Engineer: What is the target?

Analyst: A phasin domain-containing protein from Gammaproteobacteria, possibly just one domain of it. The site is helical and rich in charged side chains.

Engineer: The target sequence is MNQLNFDQFNQQIEKNLLTPTRDLTVMALDHFEKLAEVQFEAGKAYTDMGVQQLRALLNVRDQKGVQDYVESQQKLAQSVTDRLKGDAEKVVALNQEFTEKAQKAVQQNVTNATKAAQKATSSQKAS

The starting binder, a nanobody, is EVQLVESGGGVVQPGGSLRLSCVASRITVGKSSMAWYRQTPGNQRDWLATIFRDGSTIYADSVKGRFTVSRDNAKNTVYLQMNSLRPEDTALYYCRDDGGGYWGQGTLVTVSS

In silico complex, binder last:
């Protein structure tokens, strides 16, 4: 290959391989960052629930304290269940958003590569 | 201290629209993930929508396509545009700084015939 063909080849590699790969990688990193944020917020919430549980246990000193503790455990179980539902909804929504963006990016990359191949074929046909 | 103040709630007919506002102080809405939740009497708060620091948004299935979360960093305000409202959307609506864990006091939306 001469230098002119090498330069054109490198530009096609950059446009059709390297740039789309970098863009998809950035999208994946952005997705993981948002997942991590949801997980850290959830982790803080579960930590707060655990500390409240431990403090409630430490205040048990009589029969009434036992009954208050059992009631607080029932409320905690409901709060954990509701929290798990909300966290699951956020993770599902994040995964759907990422899947939609990734599918659109892959479809656009396939379309661009097909157009480039069609241009290359049309140019050879005229020679 | 962080404050989140919701406004824009009211009474609207089914199929109508409302725009809720959440004005923040002592935090920057563009530097935190902000979210909207709602609560009906006797129930826990349900997550509706989040706008992340990069401006991307996610929605619960129950509101996707009808609700749009946005923000104006210059006004330090987060919005919830609610379209095609249904009676089941009747609730107390809360803004939350999900990054810091701060809640607003809520604004009431009533959807009735």
């Amino acid at each position: 290959m001469n230098q002119l063909n090498f330069d054109q080849f490198n530009q096609q590699i950059e446009k059709n391989l390297l740039t789309p790969t970098r863009d998809l990688t950035v999208m994946a990193l952005d997705h993981f960052e948002k997942l991590a944020e949801v997980q850290f917020e959830a982790g803080k919430a579960y930590t707060d629930m655990g500390v409240q549980q431990l403090r409630a246990l430490l205040n048990v000193r009589d029969q009434k304290g036992v009954q208050d503790y059992v009631e607080s455990q029932q409320k905690l179980a409901q709060s954990v269940t509701d929290r798990l539902k909300g966290d699951a909804e956020k993770v599902v929504a994040l995964n759907q958003e990422f899947t939609e963006k990734a599918q659109k990016a892959v479809q656009q990359n396939v379309t661009n590569a097909t157009k480039a191949a069609q241009k290359a074929t049309s140019s050879q046909k005229a020679s | 201290e962080v404050q989140l103040v919701e406004s824009g709630g009211g009474v609207v007919q089914p199929g109508g629209s409302l725009r809720l506002s959440c004005v923040a102080s002592r935090i920057t809405v563009g530097k935190s993930s902000m979210a909207w939740y709602r609560q009906t009497p006797g129930n826990q708060r349900d997550w509706l929508a989040t706008i992340f620091r990069d401006g991307s948004t996610i929605y619960a299935d129950s509101v996707k396509g009808r609700f749009t979360v946005s923000r104006d960093n210059a006004k330090n305000t987060v919005y919830l545009q609610m379209n095609s409202l249904r009676p089941e959307d009747t609730a107390l609506y809360y803004c939350r700084d999900d990054g810091g864990g701060y809640w607003g006091q809520g604004t009431l939306v009533t959807v009735s015939s």

How should I read the results?

Analyst: Structures and outcomes alike are model predictions, with nothing measured. Numbering is sequential along each chain, not an antibody scheme. Mutations are always in the binder, and the residues they contact are the target's.

Engineer: The first candidate changes isoleucine 58 to tyrosine. In CDR2, Ile58 rests against Ala93, Leu94 and Glu97.

Analyst: The modelled interface deteriorates sharply, and no reliable binding arrangement emerges. The ring is probably too bulky for this small, partly hydrophobic patch.

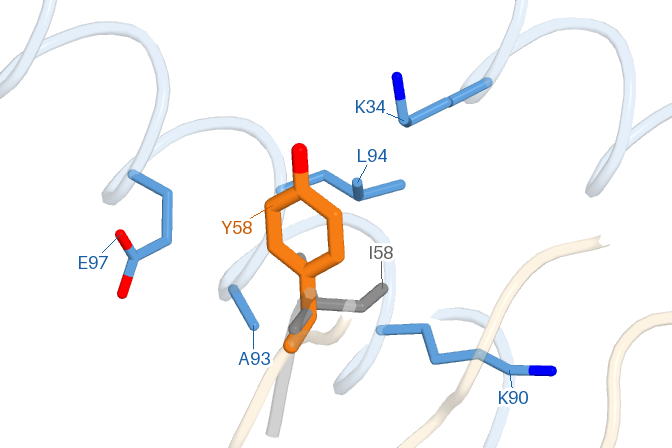
Isoleucine 58 to tyrosine, with the old side chain gray, the new one orange, and target residues including Ala93, Leu94 and Glu97 blue. Each close-up shows one of several predicted models, with close polar atoms joined by dashes; a bond that most other predictions lack is treated as absent in the text.

Engineer: What about aspartate 98 to arginine? This CDR3 residue forms a salt bridge with Lys90.

Analyst: It underperforms in silico. The binder sits differently, with Arg98 pairing with Glu37 and Glu41 and touching Phe40. Those new salt bridges apparently don't compensate for the rearrangement.

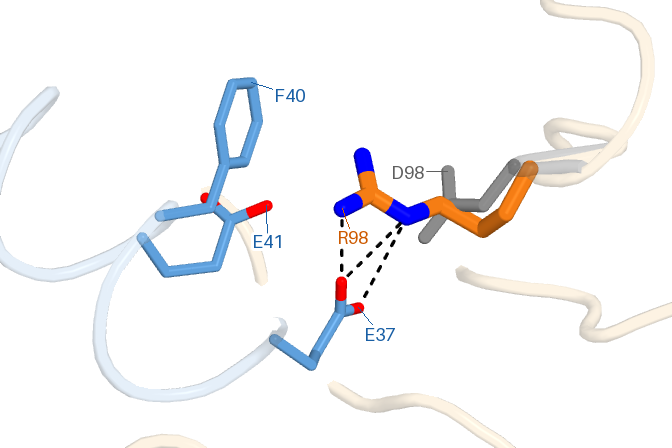
Aspartate 98 to arginine by target Glu37, Phe40 and Glu41, with the old binder overlaid on the new pose.

Engineer: Suppose aspartate 98 to arginine comes with serine 33 to aspartate and isoleucine 58 to valine. Ser33, in CDR1, hydrogen-bonds to Glu37.

Analyst: That is a large predicted loss, with no dependable placement. Asp33 may repel Glu37, and valine offers less surface to Leu94, but the effects can't be separated.

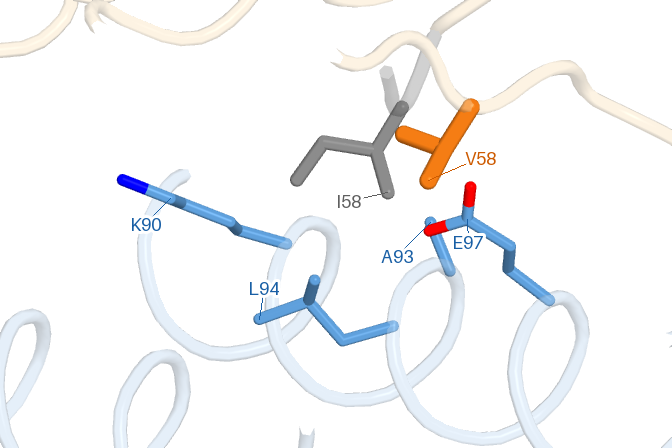
Isoleucine 58 to valine near target Ala93, Leu94 and Glu97.

Engineer: And phenylalanine 52 to leucine with aspartate 54 to asparagine, both in CDR2? Phe52 lies against Lys34, Glu37 and Leu94. Asp54 pairs with Lys34 but sits near the like-charged Asp30.

Analyst: The modelled interaction gets weaker. Leu52 no longer reaches Leu94, and Asn54 only grazes Glu33 and Glu37. The binder shifts, losing hydrogen bonds from its Ser33 and Tyr37, which may account for the decline.

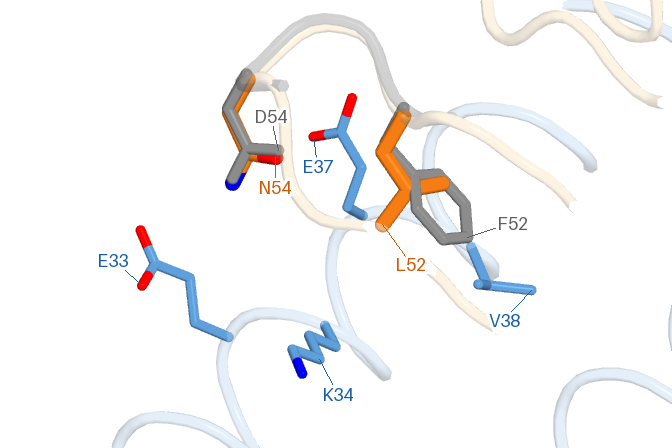
Phenylalanine 52 to leucine and aspartate 54 to asparagine by target Glu33, Lys34 and Glu37, with the old binder overlaid on the new pose.

Engineer: What does serine 56 to glutamine do? This CDR2 serine hydrogen-bonds to Lys34.

Analyst: Predicted binding is essentially unchanged, so Ser56 stays. Glutamine keeps the bond and also leans on Lys34, apparently to little benefit.

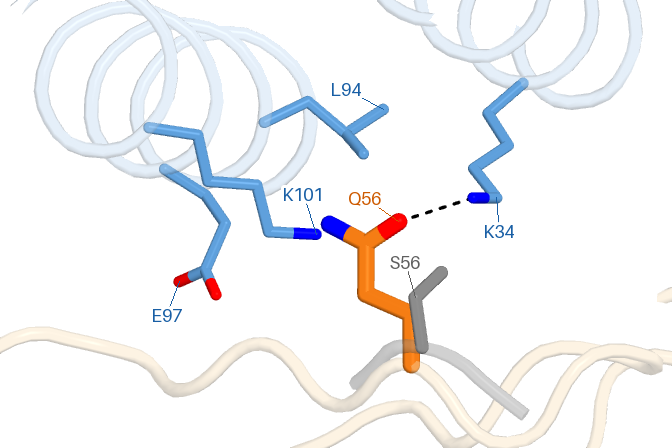
Serine 56 to glutamine near target Lys34, Leu94 and Glu97.

Engineer: Take phenylalanine 52 to isoleucine, arginine 53 to aspartate and serine 56 to phenylalanine. Positions 52 and 56 both contact Lys34, while Arg53 forms salt bridges with Glu33 and Glu37.

Analyst: The combination is expected to reduce affinity greatly, and its position on the target is uncertain. An acid facing those glutamates is a plausible culprit, though it isn't tested alone.

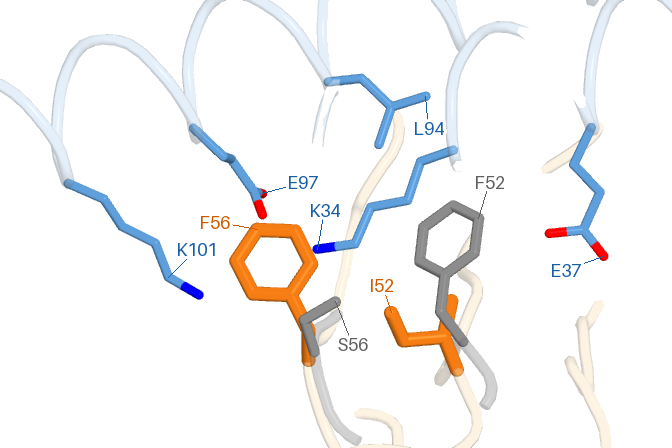
Phenylalanine 52 to isoleucine and serine 56 to phenylalanine near target Lys34, Glu37 and Leu94.

Engineer: How about serine 33 to lysine with isoleucine 58 to threonine, altering the Glu37 bond and the patch around Leu94?

Analyst: It underperforms badly in silico. Lys33 pairs with Glu41, but the binder's Arg96 loses that same partner, and Thr58 holds only Leu94. The likely result is a traded salt bridge and poorer packing.

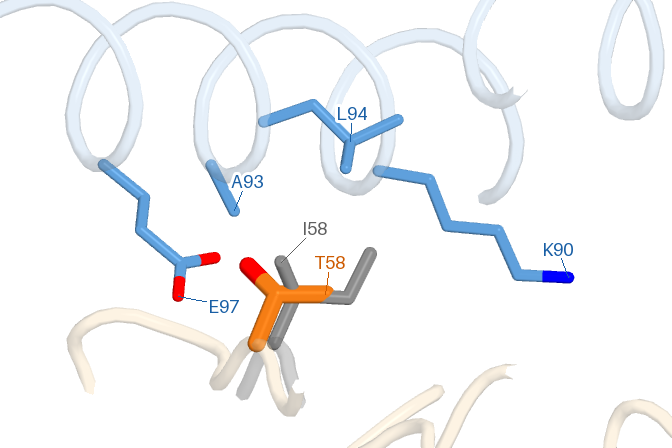
Isoleucine 58 to threonine near target Ala93, Leu94 and Glu97.

Engineer: Next come serine 33 to asparagine, tyrosine 59 to phenylalanine and glycine 100 to arginine. Ser33 bonds to Glu37, Tyr59 in CDR2 brushes Ala93, and Gly100 in CDR3 has no lasting contact.

Analyst: The modelled interface is about as good as before, and none is kept. Asn33 preserves the Glu37 bond while the other two remain peripheral, which probably explains the tolerance.

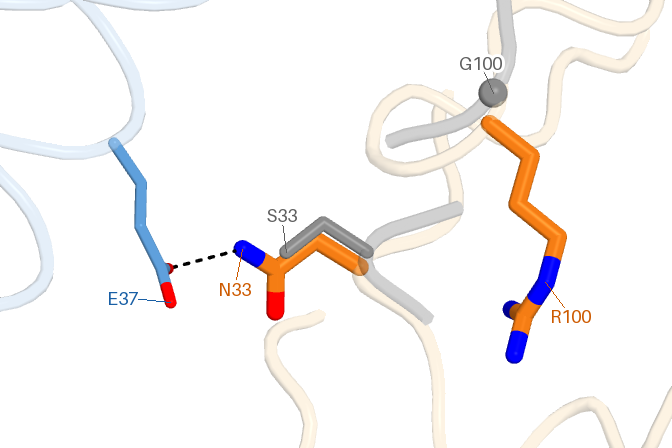
Serine 33 to asparagine and glycine 100 to arginine, with target Glu37.

Engineer: What of serine 33 to arginine, phenylalanine 52 to valine and arginine 53 to lysine? All three original residues contact Glu37.

Analyst: The predicted loss is severe, with no convincing docking. Positive charge alone seems insufficient near this glutamate; side-chain size and shape probably matter too.

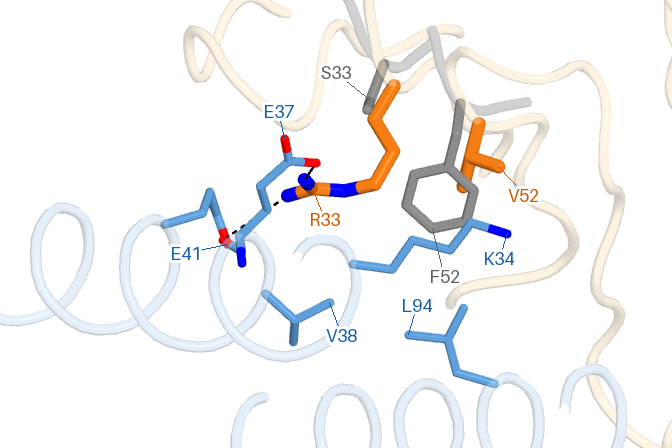
Serine 33 to arginine and phenylalanine 52 to valine near target Lys34, Glu37 and Glu41.

Engineer: And phenylalanine 52 to lysine with aspartate 54 to tryptophan? Both original residues engage Lys34.

Analyst: The modelled interaction gets much weaker, and the placement is unreliable. The pair puts a positive charge near Lys34 and removes its acidic partner, either of which could hurt.

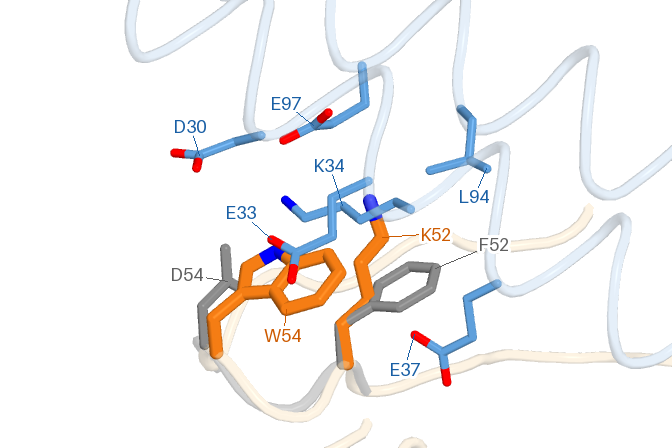
Phenylalanine 52 to lysine and aspartate 54 to tryptophan near target Asp30, Lys34 and Glu37, with the variant overlaid on the earlier pose.

Engineer: What about phenylalanine 52 to methionine alone, replacing the ring against Lys34, Glu37 and Leu94?

Analyst: The modelled interface improves, making this the best design so far. Met52 keeps Lys34 and Glu37 but releases Leu94, and the binder shifts. Its Ser33 gains hydrogen bonds to Glu41, its Arg45 meets Asp82, and its Asp54 escapes Asp30, although its Tyr37 loses the bond to Lys90. A flexible, unbranched side chain may allow this better seating.

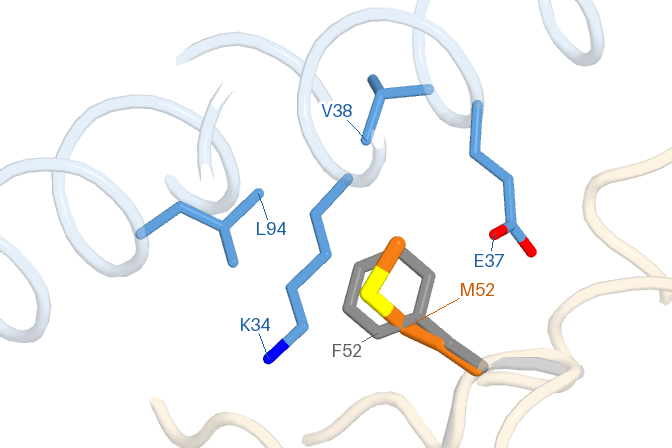
Phenylalanine 52 to methionine by target Lys34, Glu37 and Leu94, with the old binder overlaid on the new pose.

Engineer: On that design, consider serine 32 to threonine and serine 33 to alanine. In CDR1, Ser32 skims Glu41, while Ser33 now bonds to Glu37 and Glu41.

Analyst: That is expected to reduce affinity substantially. Thr32 gains a hydrogen bond to Glu41, but Ala33 hardly reaches either glutamate. The missing hydroxyl at 33 is the likelier cause.

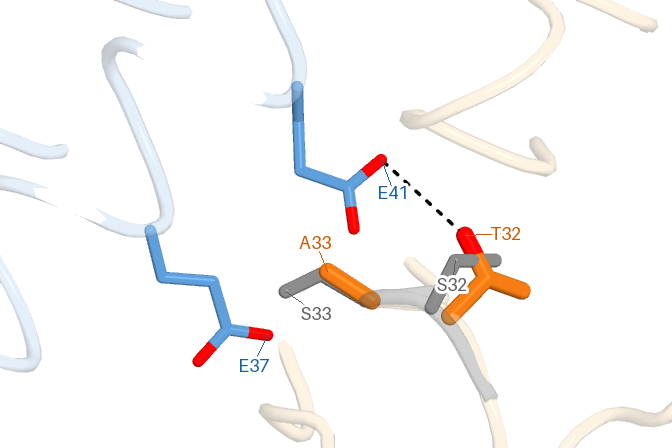
Serine 32 to threonine and serine 33 to alanine by target Glu37 and Glu41.

Engineer: And serine 56 to aspartate with threonine 57 to phenylalanine? These CDR2 residues now only brush Lys34 and Glu97, respectively.

Analyst: The modelled interface deteriorates greatly, leaving no trustworthy arrangement. Such faint contacts don't explain a drop this large.

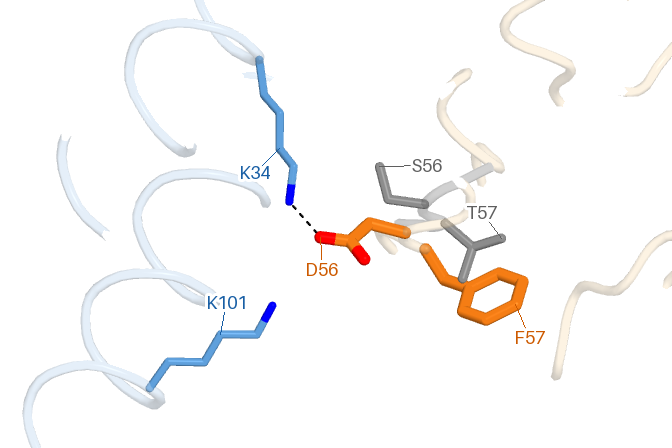
Serine 56 to aspartate and threonine 57 to phenylalanine near target Lys34 and Lys101.

Engineer: What about aspartate 98 to glycine with tyrosine 102 to phenylalanine, both in CDR3? Asp98 pairs with Lys90 and bonds to Arg83 through its backbone, but lies near Glu41. Tyr102 has no stable contact.

Analyst: This is a predicted gain, and both are carried forward. Gly98 keeps the backbone bond, Phe102 touches Gln52, and the binder's Ser33 lets go of Glu37. Relieving repulsion from Glu41 may outweigh the lost salt bridge, but neither mutation is isolated.

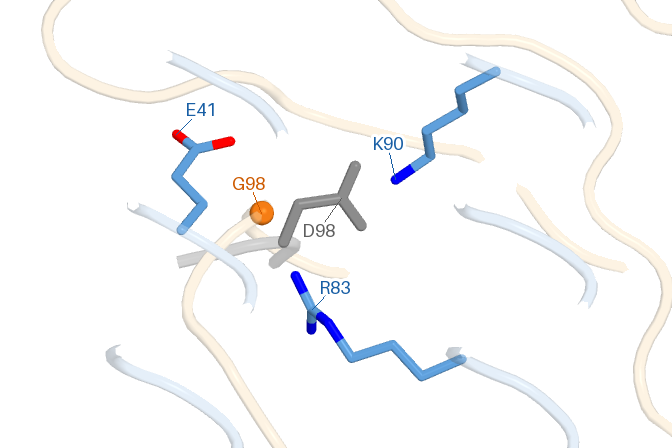
Aspartate 98 to glycine near target Glu41, Arg83 and Lys90.

Engineer: Now take aspartate 54 to asparagine, with arginine 96 to tyrosine and glycine 99 to alanine in CDR3. Asp54 grazes Lys34, Arg96 sits near the like-charged Arg83, and Gly99 lightly touches Glu41 and its surroundings.

Analyst: It outperforms the best design so far in silico and replaces it. Tyr96 lies against Arg83 and hydrogen-bonds to it, Ala99 rests on Glu41, and Asn54 just brushes Glu33. The binder's Ser33 regains Glu37, while its Phe102 leaves Gln52. Turning repulsion into contact at Arg83 probably helps, though the credit belongs to the set.

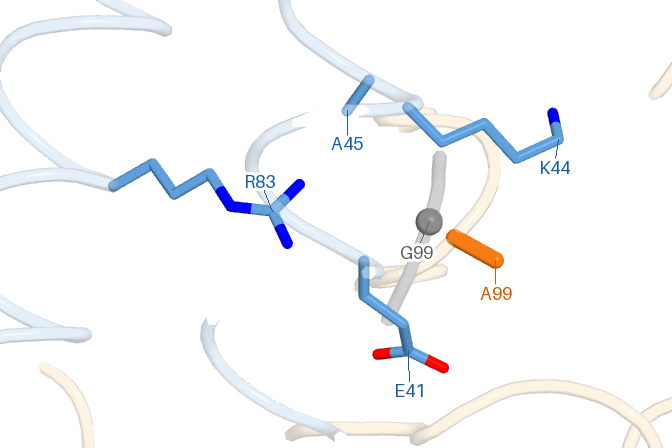
Glycine 99 to alanine near target Glu41, Lys44, Ala45 and Arg83.

Engineer: How about serine 33 to threonine, arginine 53 to asparagine and glycine 98 to leucine? Ser33 bonds to Glu37 and Glu41, Arg53 pairs with Glu37, and Gly98's backbone bonds to Arg83.

Analyst: The modelled interaction gets far weaker, with no clear binding position. Asparagine can't form the salt bridge, and added bulk at 33 or 98 may crowd close hydrogen bonds.

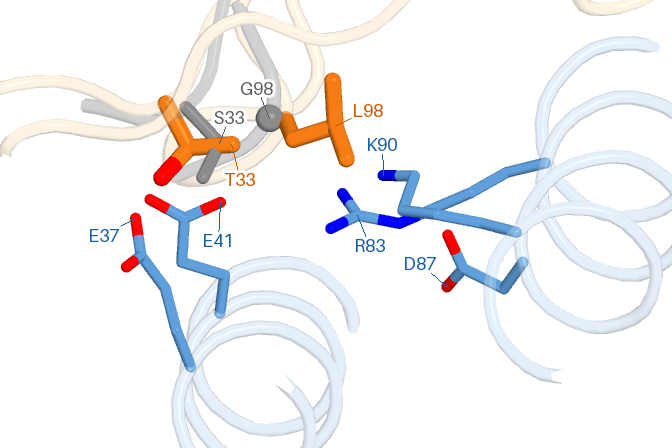
Glycine 98 to leucine and serine 33 to threonine near target Glu37, Glu41 and Arg83, with the variant overlaid on the earlier pose.

Engineer: And isoleucine 58 to tryptophan? Ile58 now nestles against Lys90, Ala93, Leu94 and Glu97.

Analyst: That brings a large predicted loss. Trp58 reaches Lys34 and keeps Leu94 and Glu97, but leaves Lys90 and Ala93. The binder's Ser33 and Arg53 also lose hydrogen bonds to Glu37. As with tyrosine, the ring seems too large.

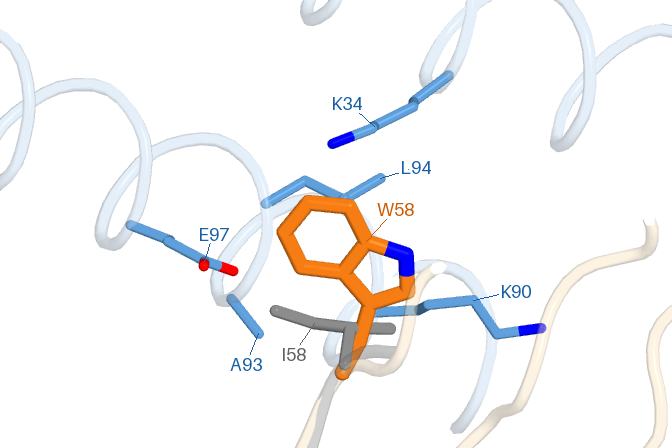
Isoleucine 58 to tryptophan near target Lys34, Lys90, Ala93, Leu94 and Glu97.

Engineer: Which design is best overall?

Analyst: The one carrying Met52, Asn54, Tyr96, Gly98, Ala99 and Phe102. It far outperforms the start in silico, with a confidently predicted interface. Its sequence is EVQLVESGGGVVQPGGSLRLSCVASRITVGKSSMAWYRQTPGNQRDWLATIMRNGSTIYADSVKGRFTVSRDNAKNTVYLQMNSLRPEDTALYYCYDGAGGFWGQGTLVTVSS

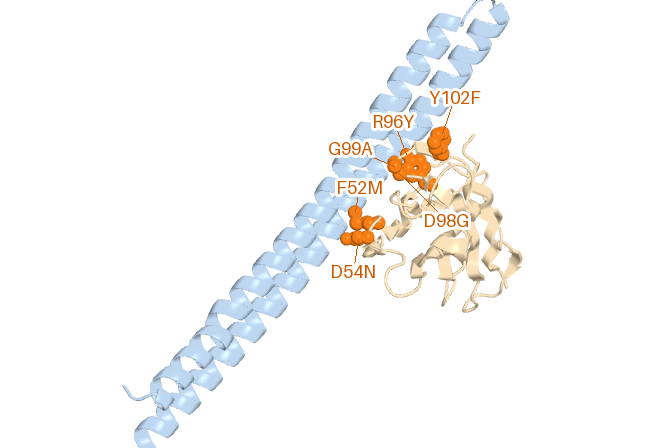
The final complex, with the target pale blue, the binder pale orange, and side chains that differ from the start as orange spheres.

Engineer: So what does this target want from a binder?

Analyst: Around the target's Glu37 and Glu41, the predictions favor a small hydrogen-bond donor at binder position 33, arginine at 53 and flexible methionine at 52. Against Ala93 and Leu94, they favor a medium-sized aliphatic side chain, isoleucine, at 58. Between Glu41 and Arg83, they favor an uncharged CDR3 stretch, with tyrosine at 96 and small residues at 98 and 99, though that evidence comes from combined mutations.

The framework contributes too: the binder's Gln44, Arg45 and Trp103 meet Asp82, its Asp46 pairs with Lys85, and its Trp47 covers the helix from Gly86 to Ala93.

The predictions argue against large rings at 58, arginine at 98 and, less directly, charge or loss of hydrogen bonding at 33. With acidic and basic target residues so close together, a new salt bridge is no guarantee of better predicted binding.